A phenylalanine on one of the target's helices sits amid the binding site, its ring within reach of several side chains from the binder's long CDR3 loop. The target is a SnoaL-like domain-containing protein from Stachybotrys, and the binder is a 124-residue nanobody. Every structure and outcome here is computed, so even the plausible effects have not been measured.

Target sequence: MAPLGHAETFAHLRELYGQYYPADVEAKRSFYSAECAQICRSDPTYAAQNSHGIVAYLYDSGERFKDLISTLPTKKSFYTVRPLTDEESLDFGTEEHVRPAGFASVKELRDQALREEWLGQRVDLWDDDGQGTGLLVKVQYWWRLEDSKDGARGQVWKQILHDILYLGRVDGTEGSEGELVSGR

Starting nanobody: QVQLQESGGGLVQAGGSLRLSCATSTHISDFDAMAWFRQAPGKEREFVAVLRWSDGITDYANSVKNRFTISRDNAKNTVYLQMNSLKPEDTAVYYCAAITILVAEGGVYVFRNWGQGTQVTVSS

This is the structural model for those sequences.
């Protein structure tokens, strides 16, 4: 049974993702719990065990390929966002997926998600080049409520897990997983 | 479906040389770059070298600079890693990767297609 206000909470998380997506790396940092981990199911070298690891990954991608990136055009991209189903909310993949992210087991991760009452959203992001050669990223973002430390009253939602389900070429499923979100 | 197959690995004495090859099932021009990574037992996979396909600009990890050379043969859809002055610490499984990059408003996304790997063992 979903708690009262569940729809309002997911609407808020969708708004937070809309703020997160276009933010630069330094601004993105404020959305991460210090313990925020990253799983990448197709490429375990993209895993990270905490927010520092995620930030390092973002900078390394930019720095290692900076000369190449400078010659590539910024492409128009699109994304969809939706809440996870109850089944998806507890499906973290296999032991081999979670271990590089710093979890001893899938059970450990699942137990933490239940104990801390994580809420998840599925985001699919792709570019539309009209040629079928674009990239598609499918990610589950998990959020948990944390106490604010800056003296402001209340609690703040922070990202606690990135589960990159797919990073690869467009495969014809882009746009099928939730509400399309576009800028102005 | 892109498939990458490394070859050329083996056992070599310190100070020796090896040449690794990475053949691809599709045109390399379908990617932005080709790279080599390596993974020693008990360690994380680490970057070795990258070659930008469009103009052949290369970059290397500091630990292999001036000893390793990445190169290509466009006609054969093949990328090479020439490894000279090999040291025992170069012992690892070497992986090639085809690199595709999306620069979007929300950030940079880097997709890597990995090969199966080839073992290089450098005896002291």
């Amino acid at each position: 049974m979903a708690p009262l206000g569940h729809a309002e909470t997911f609407a808020h998380l969708r708004e937070l993702y809309g703020q997160y997506y276009p933010a630069d790396v330094e601004a993105k940092r404020s959305f991460y719990s210090a313990e925020c981990a990253q799983i990448c199911r197709s490429d375990p070298t993209y895993a990270a065990q905490n927010s520092h690891g995620i930030v390092a990954y973002l900078y390394d991608s930019g720095e290692r390929f900076k000369d190449l990136i400078s010659t590539l055009p910024t492409k128009k991209s699109f994304y969809t966002v939706r809440p996870l189903t109850d089944e998806e909310s507890l499906d973290f993949g296999t032991e081999e997926h979670v271990r590089p992210a710093g979890f001893a087991s899938v059970k450990e991760l699942r137990d933490q998600a239940l104990r801390e009452e994580w809420l998840g959203q599925r985001v699919d992001l792709w570019d539309d080049d009209g040629q079928g050669t674009g990239l598609l990223v499918k990610v589950q973002y998990w959020w948990r409520l944390e106490d604010s430390k800056d003296g402001a009253r209340g609690q703040v939602w922070k990202q606690i897990l990135h589960d990159i389900l797919y990073l690869g070429r467009v495969d014809g499923t882009e746009g099928s997983e939730g509400e399309l979100v576009s800028g102005r | 479906q892109v498939q990458l197959q490394e070859s050329g690995g083996g056992l070599v004495q310190a100070g020796g040389s090896l040449r690794l090859s990475c053949a691809t099932s599709t045109h390399i021009s379908d990617f932005d770059a080709m790279a080599w990574f390596r993974q020693a037992p008990g360690k994380e996979r680490e970057f070795v070298a990258v070659l930008r396909w469009s103009d052949g600009i290369t970059d290397y990890a500091n630990s292999v600079k001036n000893r390793f050379t990445i190169s290509r043969d466009n006609a054969k859809n093949t990328v090479y890693l020439q490894m000279n002055s090999l040291k025992p610490e170069d012992t690892a499984v070497y992986y090639c990767a085809a690199i595709t990059i999306l620069v979007a408003e929300g950030g940079v996304y880097v997709f890597r297609n990995w090969g199966q790997g080839t073992q290089v063992t450098v005896s002291s």

Numbering runs sequentially along each chain, without an antibody scheme. Each mutant carries one substitution in the nanobody and is compared with the working design, the best one up to that point.

## Position 111 to leucine

Changing phenylalanine 111 to leucine, in CDR3, is predicted to boost affinity. Leucine keeps the ring's contacts with the target's Leu135, Leu167 and Gly168, while the binder's Val50 gains contact with the target's Phe65. A smaller hydrophobic group may settle more easily against these strands. This mutant becomes the working design.

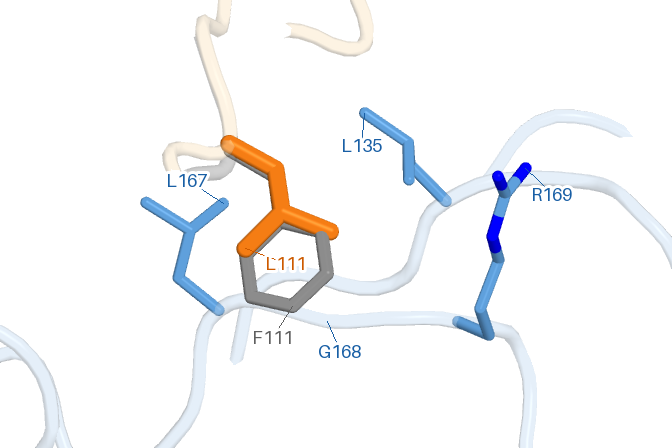
Phenylalanine 111 (gray) to leucine (orange), with the target's Leu135, Leu167, Gly168 and Arg169 in blue. The close-ups each come from a single predicted structure, whose polar contacts are dashed; the text counts only contacts that most of the models share.

## Position 55 to arginine

After aspartate 55 to arginine, in CDR2, modelled binding is reduced. The aspartate has no stable contact, and arginine only grazes the target's Thr71. Meanwhile the binder's Arg52 loses its hydrogen bond to the backbone of the target's Asp67, perhaps unsettled by another positive charge nearby.

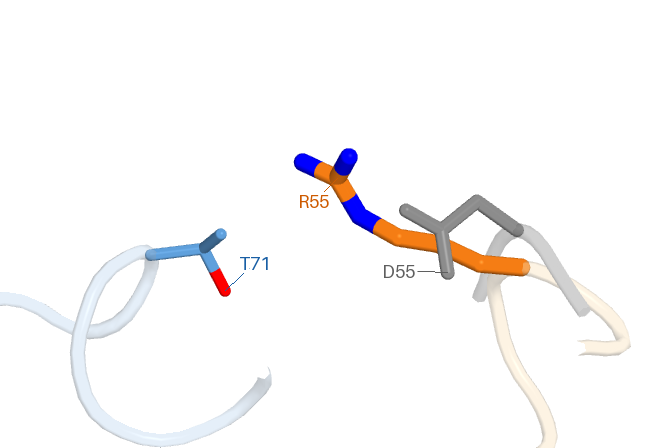
Aspartate 55 to arginine, with the target's Thr71.

## Position 109 to leucine

For tyrosine 109 to leucine, in CDR3, the prediction is impaired binding. Tyrosine spans the target's Leu125 and Val137, whereas leucine reaches only Val137. The backbone of the binder's Gly106 also loses its hydrogen bond to the target's Tyr21. This spot seems to need the ring's reach.

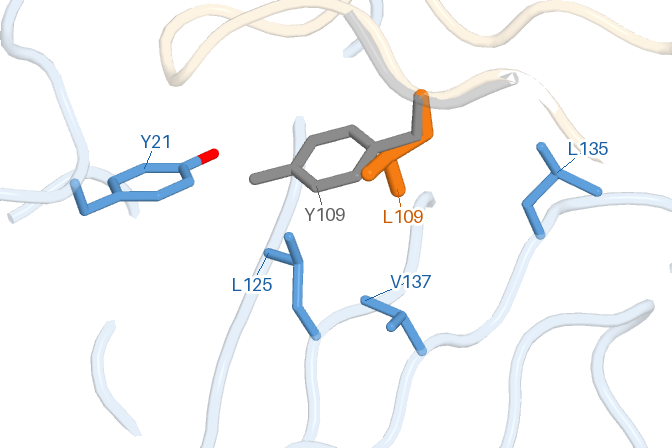
Tyrosine 109 to leucine, with the target's Tyr21, Leu125, Leu135 and Val137.

## Position 110 to proline

Valine 110 to proline, in CDR3, is expected to make the binder far less potent. Valine rests against the target's Ser61 and Phe65, and its backbone hydrogen bonds to Tyr46. The mutant cannot be placed reliably on the target. Proline lacks a backbone NH and restricts the chain's shape, and either could upset this arrangement.

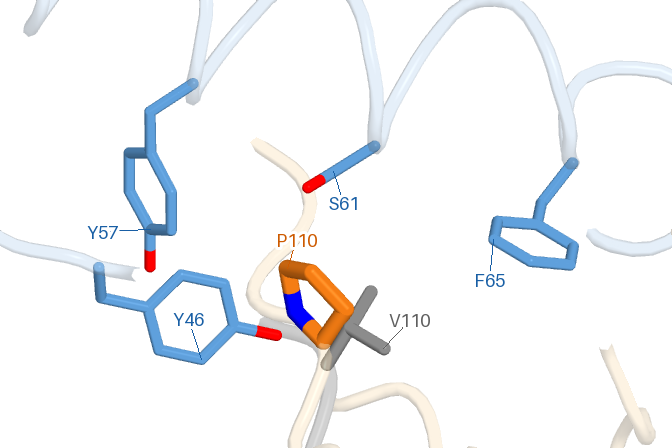
Valine 110 to proline, with the target's Tyr46, Tyr57, Ser61 and Phe65.

## Position 33 to leucine

The substitution of alanine 33 to leucine, in CDR1, severely compromises predicted affinity. Alanine just brushes the target's Leu68, while leucine presses against both Leu68 and Phe65. But the binder's Ile101 loses those same partners, and Arg52 moves its hydrogen bond from the target's Asp67 backbone to that of Leu68. The added bulk probably crowds CDR3 out of place.

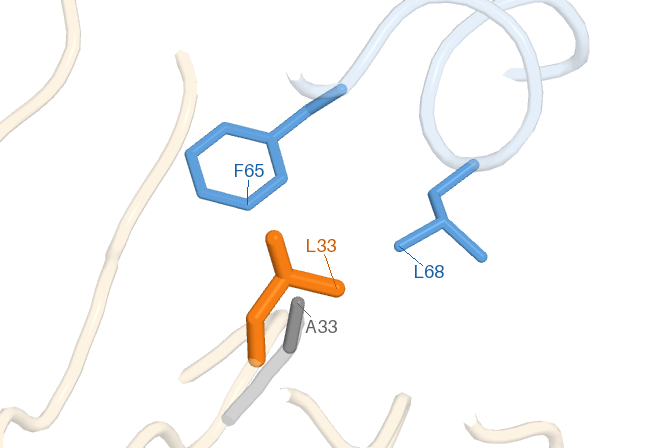
Alanine 33 to leucine, with the target's Phe65 and Leu68.

## Position 50 to leucine

With valine 50 to leucine, in CDR2, computed binding drops. Both side chains lie against the target's Phe65, so the contacts offer no explanation. Leucine's extra length may simply fit less well.

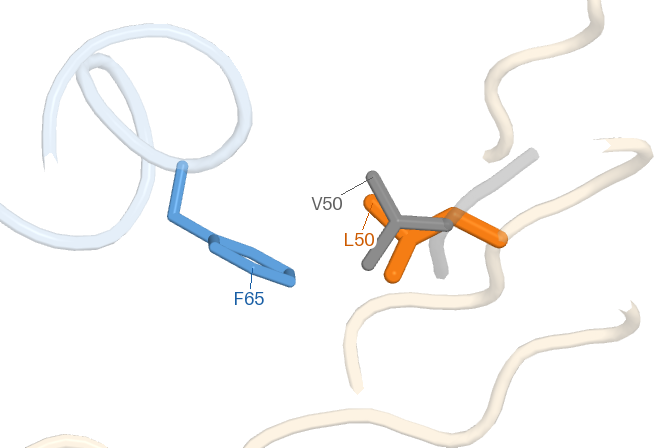
Valine 50 to leucine, with the target's Phe65.

## Position 105 to valine

The forecast for glutamate 105 to valine, in CDR3, is weaker binding. Glutamate lightly skims the target's Tyr21, Pro22, Thr74, Ser77 and Gly183, and valine settles on Pro22. That firmer contact may not repay the loss of a charged group at what looks like a partly exposed spot.

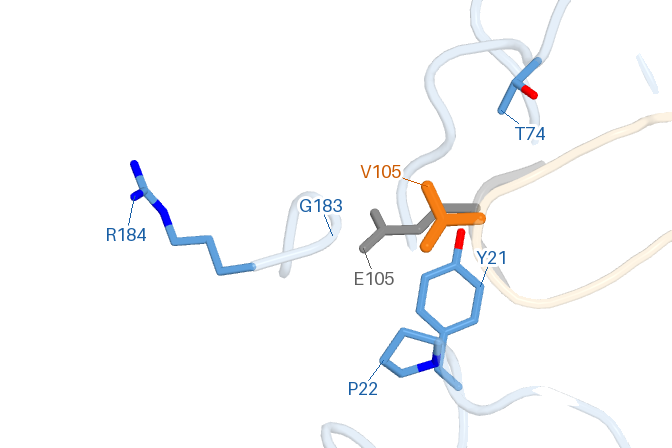
Glutamate 105 to valine, with the target's Tyr21, Pro22, Thr74, Gly183 and Arg184.

## Position 100 to isoleucine

Threonine 100 to isoleucine, in CDR3, should leave the binder less potent, according to the prediction. Both residues sit against the target's Leu135 and Arg169, but only threonine hydrogen bonds to Arg169. Losing its hydroxyl is the likely cost, even though the binder's Glu105 gains contact with the target's Arg184.

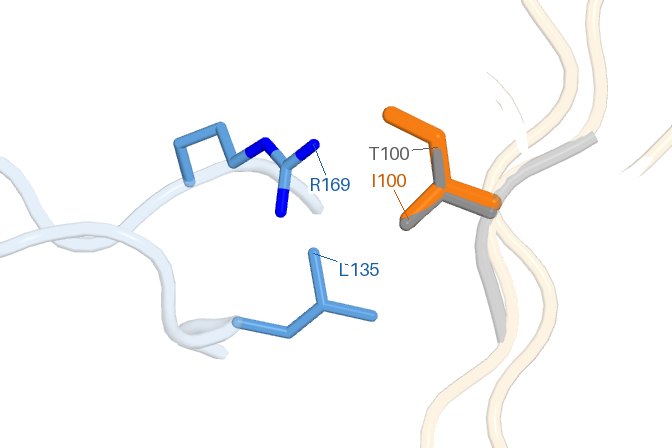
Threonine 100 to isoleucine, with the target's Leu135 and Arg169.

## Position 103 to threonine

Changing valine 103 to threonine, in CDR3, sharply lowers predicted affinity. Valine nestles among the target's Ile69, Leu72 and Thr74 and makes a backbone-to-backbone hydrogen bond with Lys75. Threonine keeps only Ile69. The binder's Leu102 also lets go of the target's Lys75, and Gly106 loses its bond to the target's Tyr21. The two side chains are similar in shape, which suggests that a hydroxyl is unwelcome in this greasy corner.

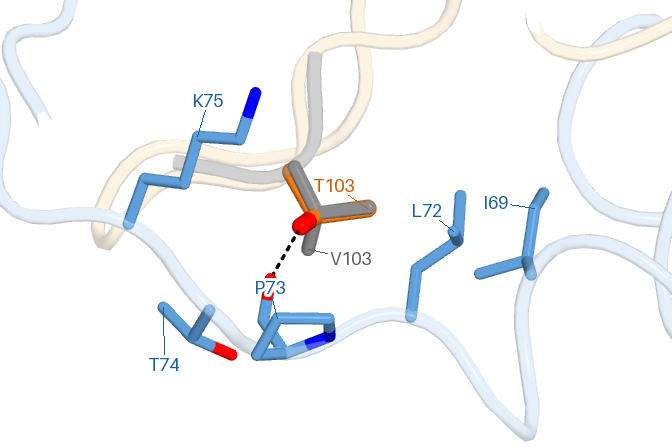
Valine 103 to threonine, with the target's Ile69, Leu72, Pro73, Thr74 and Lys75.

## Position 105 to tyrosine

After glutamate 105 to tyrosine, modelled binding is reduced. The ring replaces glutamate's glancing contacts with packing against the target's Pro22 and Arg184, but the binder's Gly106 loses its hydrogen bond to the target's Tyr21. As with valine, closer packing does not appear to make up for the missing charge.

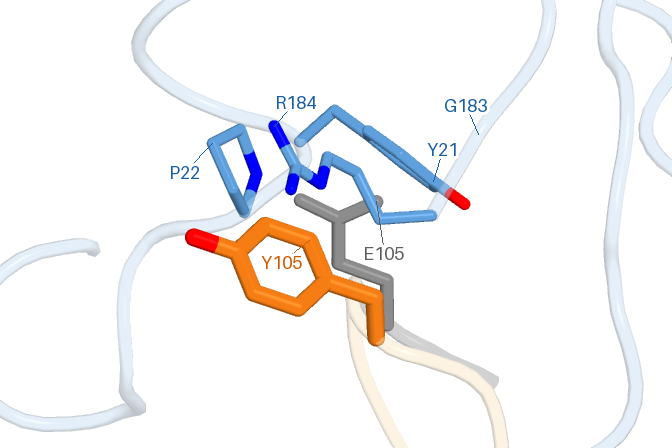
Glutamate 105 to tyrosine, with the target's Tyr21, Pro22, Gly183 and Arg184.

## Position 99 to leucine

For isoleucine 99 to leucine, in CDR3, the prediction is improved binding. Isoleucine touches the target's Phe65, yet leucine makes no lasting contact at all. Instead, the binder's Phe47 picks up Phe65, its Val50 reaches the target's Leu68, and its Arg52 bonds to the backbone of Leu68 in place of Asp67. The binder's Ile101 and Leu102 give up the target's Leu68 and Lys75, respectively.

The benefit seems indirect, perhaps a better seating of the helix against the nanobody. This mutant, which keeps Leu111, becomes the working design.

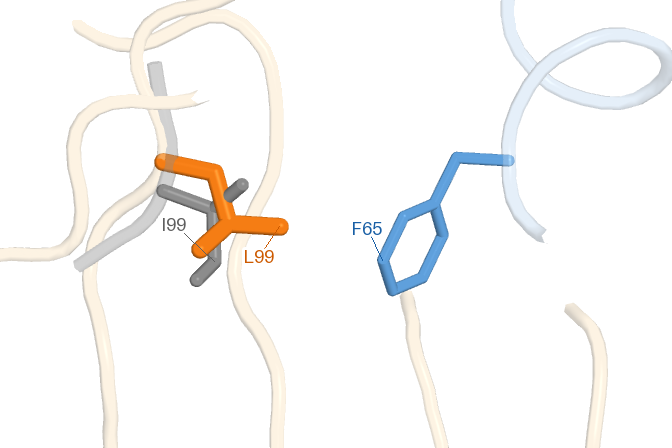
Isoleucine 99 to leucine, with the target's Phe65.

## Position 105 to leucine

Glutamate 105 to leucine is expected to make the binder much less potent. In the new working design, glutamate lies against the target's Pro22 and Arg184. Leucine keeps those and adds Tyr21 and Gly183, so packing does not explain the drop. A negative charge may be useful near Arg184, although no salt bridge appears.

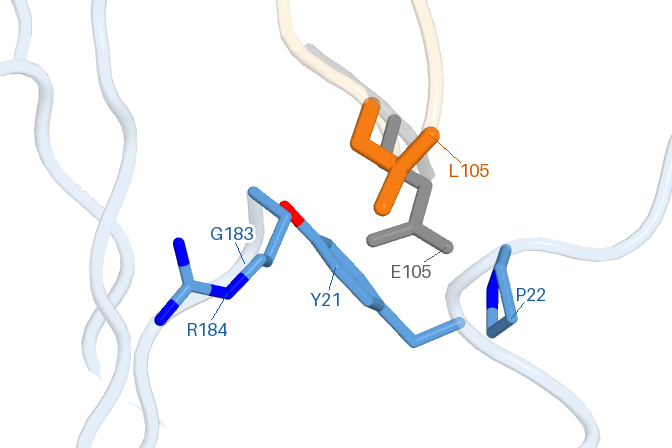
Glutamate 105 to leucine, with the target's Tyr21, Pro22, Gly183 and Arg184.

## Position 105 to isoleucine

The substitution of glutamate 105 to isoleucine greatly weakens predicted affinity. Isoleucine stays against the target's Arg184 and trades Pro22 for Tyr21. Small, large and aromatic replacements have all fared worse here, which points to their shared loss of the carboxylate.

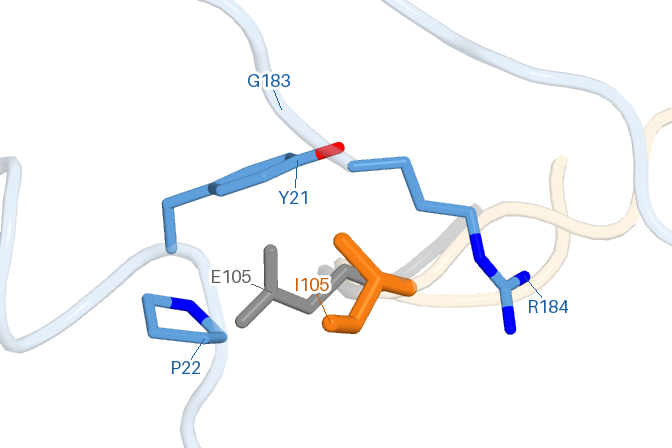
Glutamate 105 to isoleucine, with the target's Tyr21, Pro22, Gly183 and Arg184.

## Position 112 to phenylalanine

With arginine 112 to phenylalanine, in CDR3, computed binding falls steeply. Arginine forms a salt bridge with the target's Asp43, hydrogen bonds to Thr45 and Tyr46, and leans on Tyr46. Phenylalanine cannot supply those polar interactions and touches Phe65 instead. The binder's Val110 also loses its backbone bond to the target's Tyr46, and Thr100 comes off the target's Leu135, suggesting that arginine anchors the loop.

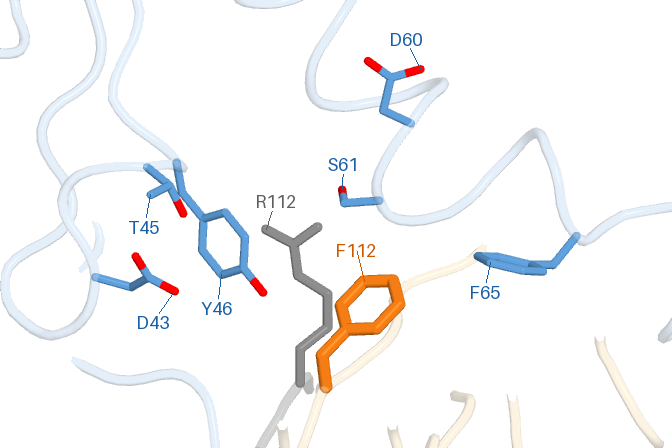
Arginine 112 to phenylalanine, with the target's Asp43, Thr45, Tyr46, Asp60, Ser61 and Phe65.

## Position 106 to glutamate

The forecast for glycine 106 to glutamate, in CDR3, is much weaker binding. Glycine's backbone hydrogen bonds to the target's Tyr21 and Lys28, while glutamate only brushes Tyr21 and Ser77. The nanobody shifts, gaining contacts with the target's Ser77, Gly168 and Arg169 but breaking hydrogen bonds to Arg169 and Thr71. The loop probably needs glycine's small size or flexibility here.

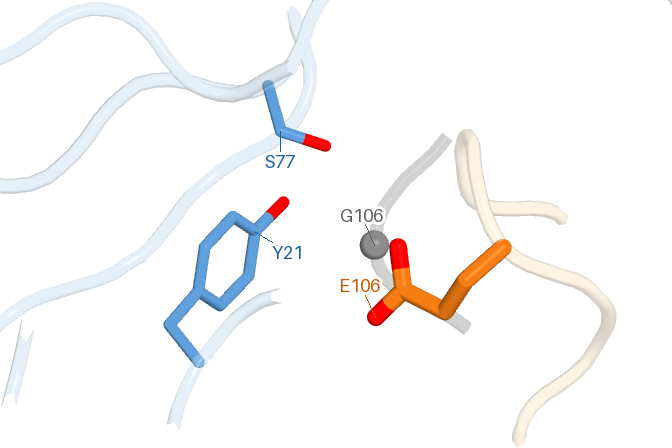
Glycine 106 to glutamate, with the old binder laid onto the new pose and the target's Tyr21 and Ser77 drawn.

## Position 112 to lysine

Arginine 112 to lysine should leave the binder far less potent, by prediction. Lysine keeps a hydrogen bond to the target's Tyr46 but loses the Asp43 salt bridge and the bond to Thr45. Charge alone seems insufficient, as arginine's broad guanidinium group can engage several partners at once.

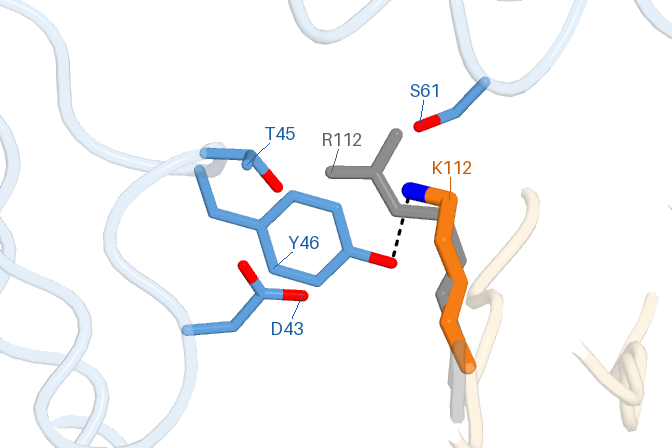
Arginine 112 to lysine, with the target's Asp43, Thr45, Tyr46 and Ser61.

## Position 32 to serine

Changing aspartate 32 to serine, in CDR1, lowers predicted affinity. Aspartate grazes the target's Leu72, and serine has no consistent partner. The binder's Leu102 and Val103 actually regain contacts with the target's Lys75, and Val103 with Leu72, so the contacts leave this result unexplained.

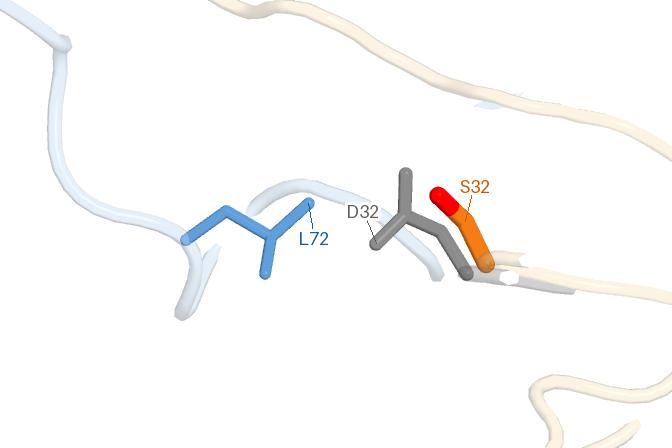
Aspartate 32 to serine, with the target's Leu72.

## What the target wants

The best design combines phenylalanine 111 to leucine with isoleucine 99 to leucine. It is predicted to bind far better than the starting nanobody, with moderate confidence in the modelled interface.

Final nanobody: QVQLQESGGGLVQAGGSLRLSCATSTHISDFDAMAWFRQAPGKEREFVAVLRWSDGITDYANSVKNRFTISRDNAKNTVYLQMNSLKPEDTAVYYCAALTILVAEGGVYVLRNWGQGTQVTVSS

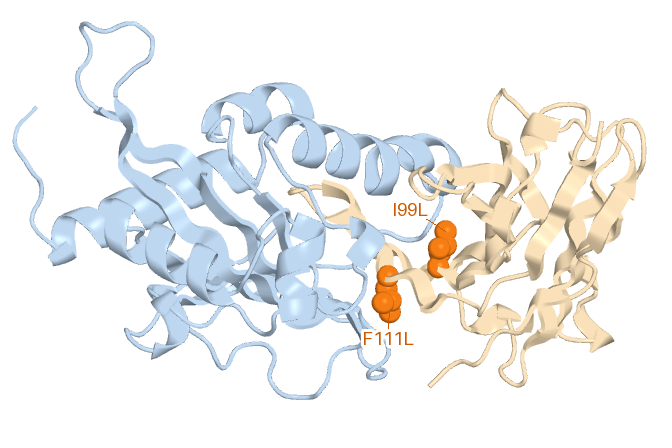
The final complex, with the target pale blue, the binder pale orange and the side chains that differ from the start as orange spheres.

The predictions favor an interface carried by CDR3, with hydrophobic side chains of the right shape. On the target's strands, that means leucine at binder position 111 and tyrosine at 109. Along the helix bearing the target's Phe65 and Ile69, it means valine at 50, 103 and 110, a small alanine at 33, and leucine at 99, apparently in a supporting role.

They also favor keeping specific polar interactions: the binder's Arg112 with the target's Asp43, Thr45 and Tyr46, Thr100 with the target's Arg169, and the Gly106 backbone with the target's Tyr21 and Lys28. Glutamate is preferred at binder position 105, and aspartate at 32 and 55, despite their modest or absent contacts.

The changes to avoid are proline at 110, a hydroxyl at 103, added bulk at 33, 50 or 106, a hydrophobic residue at 100 or 105, and even the conservative lysine at 112. In these models, extra contact alone is a poor guide to a better design.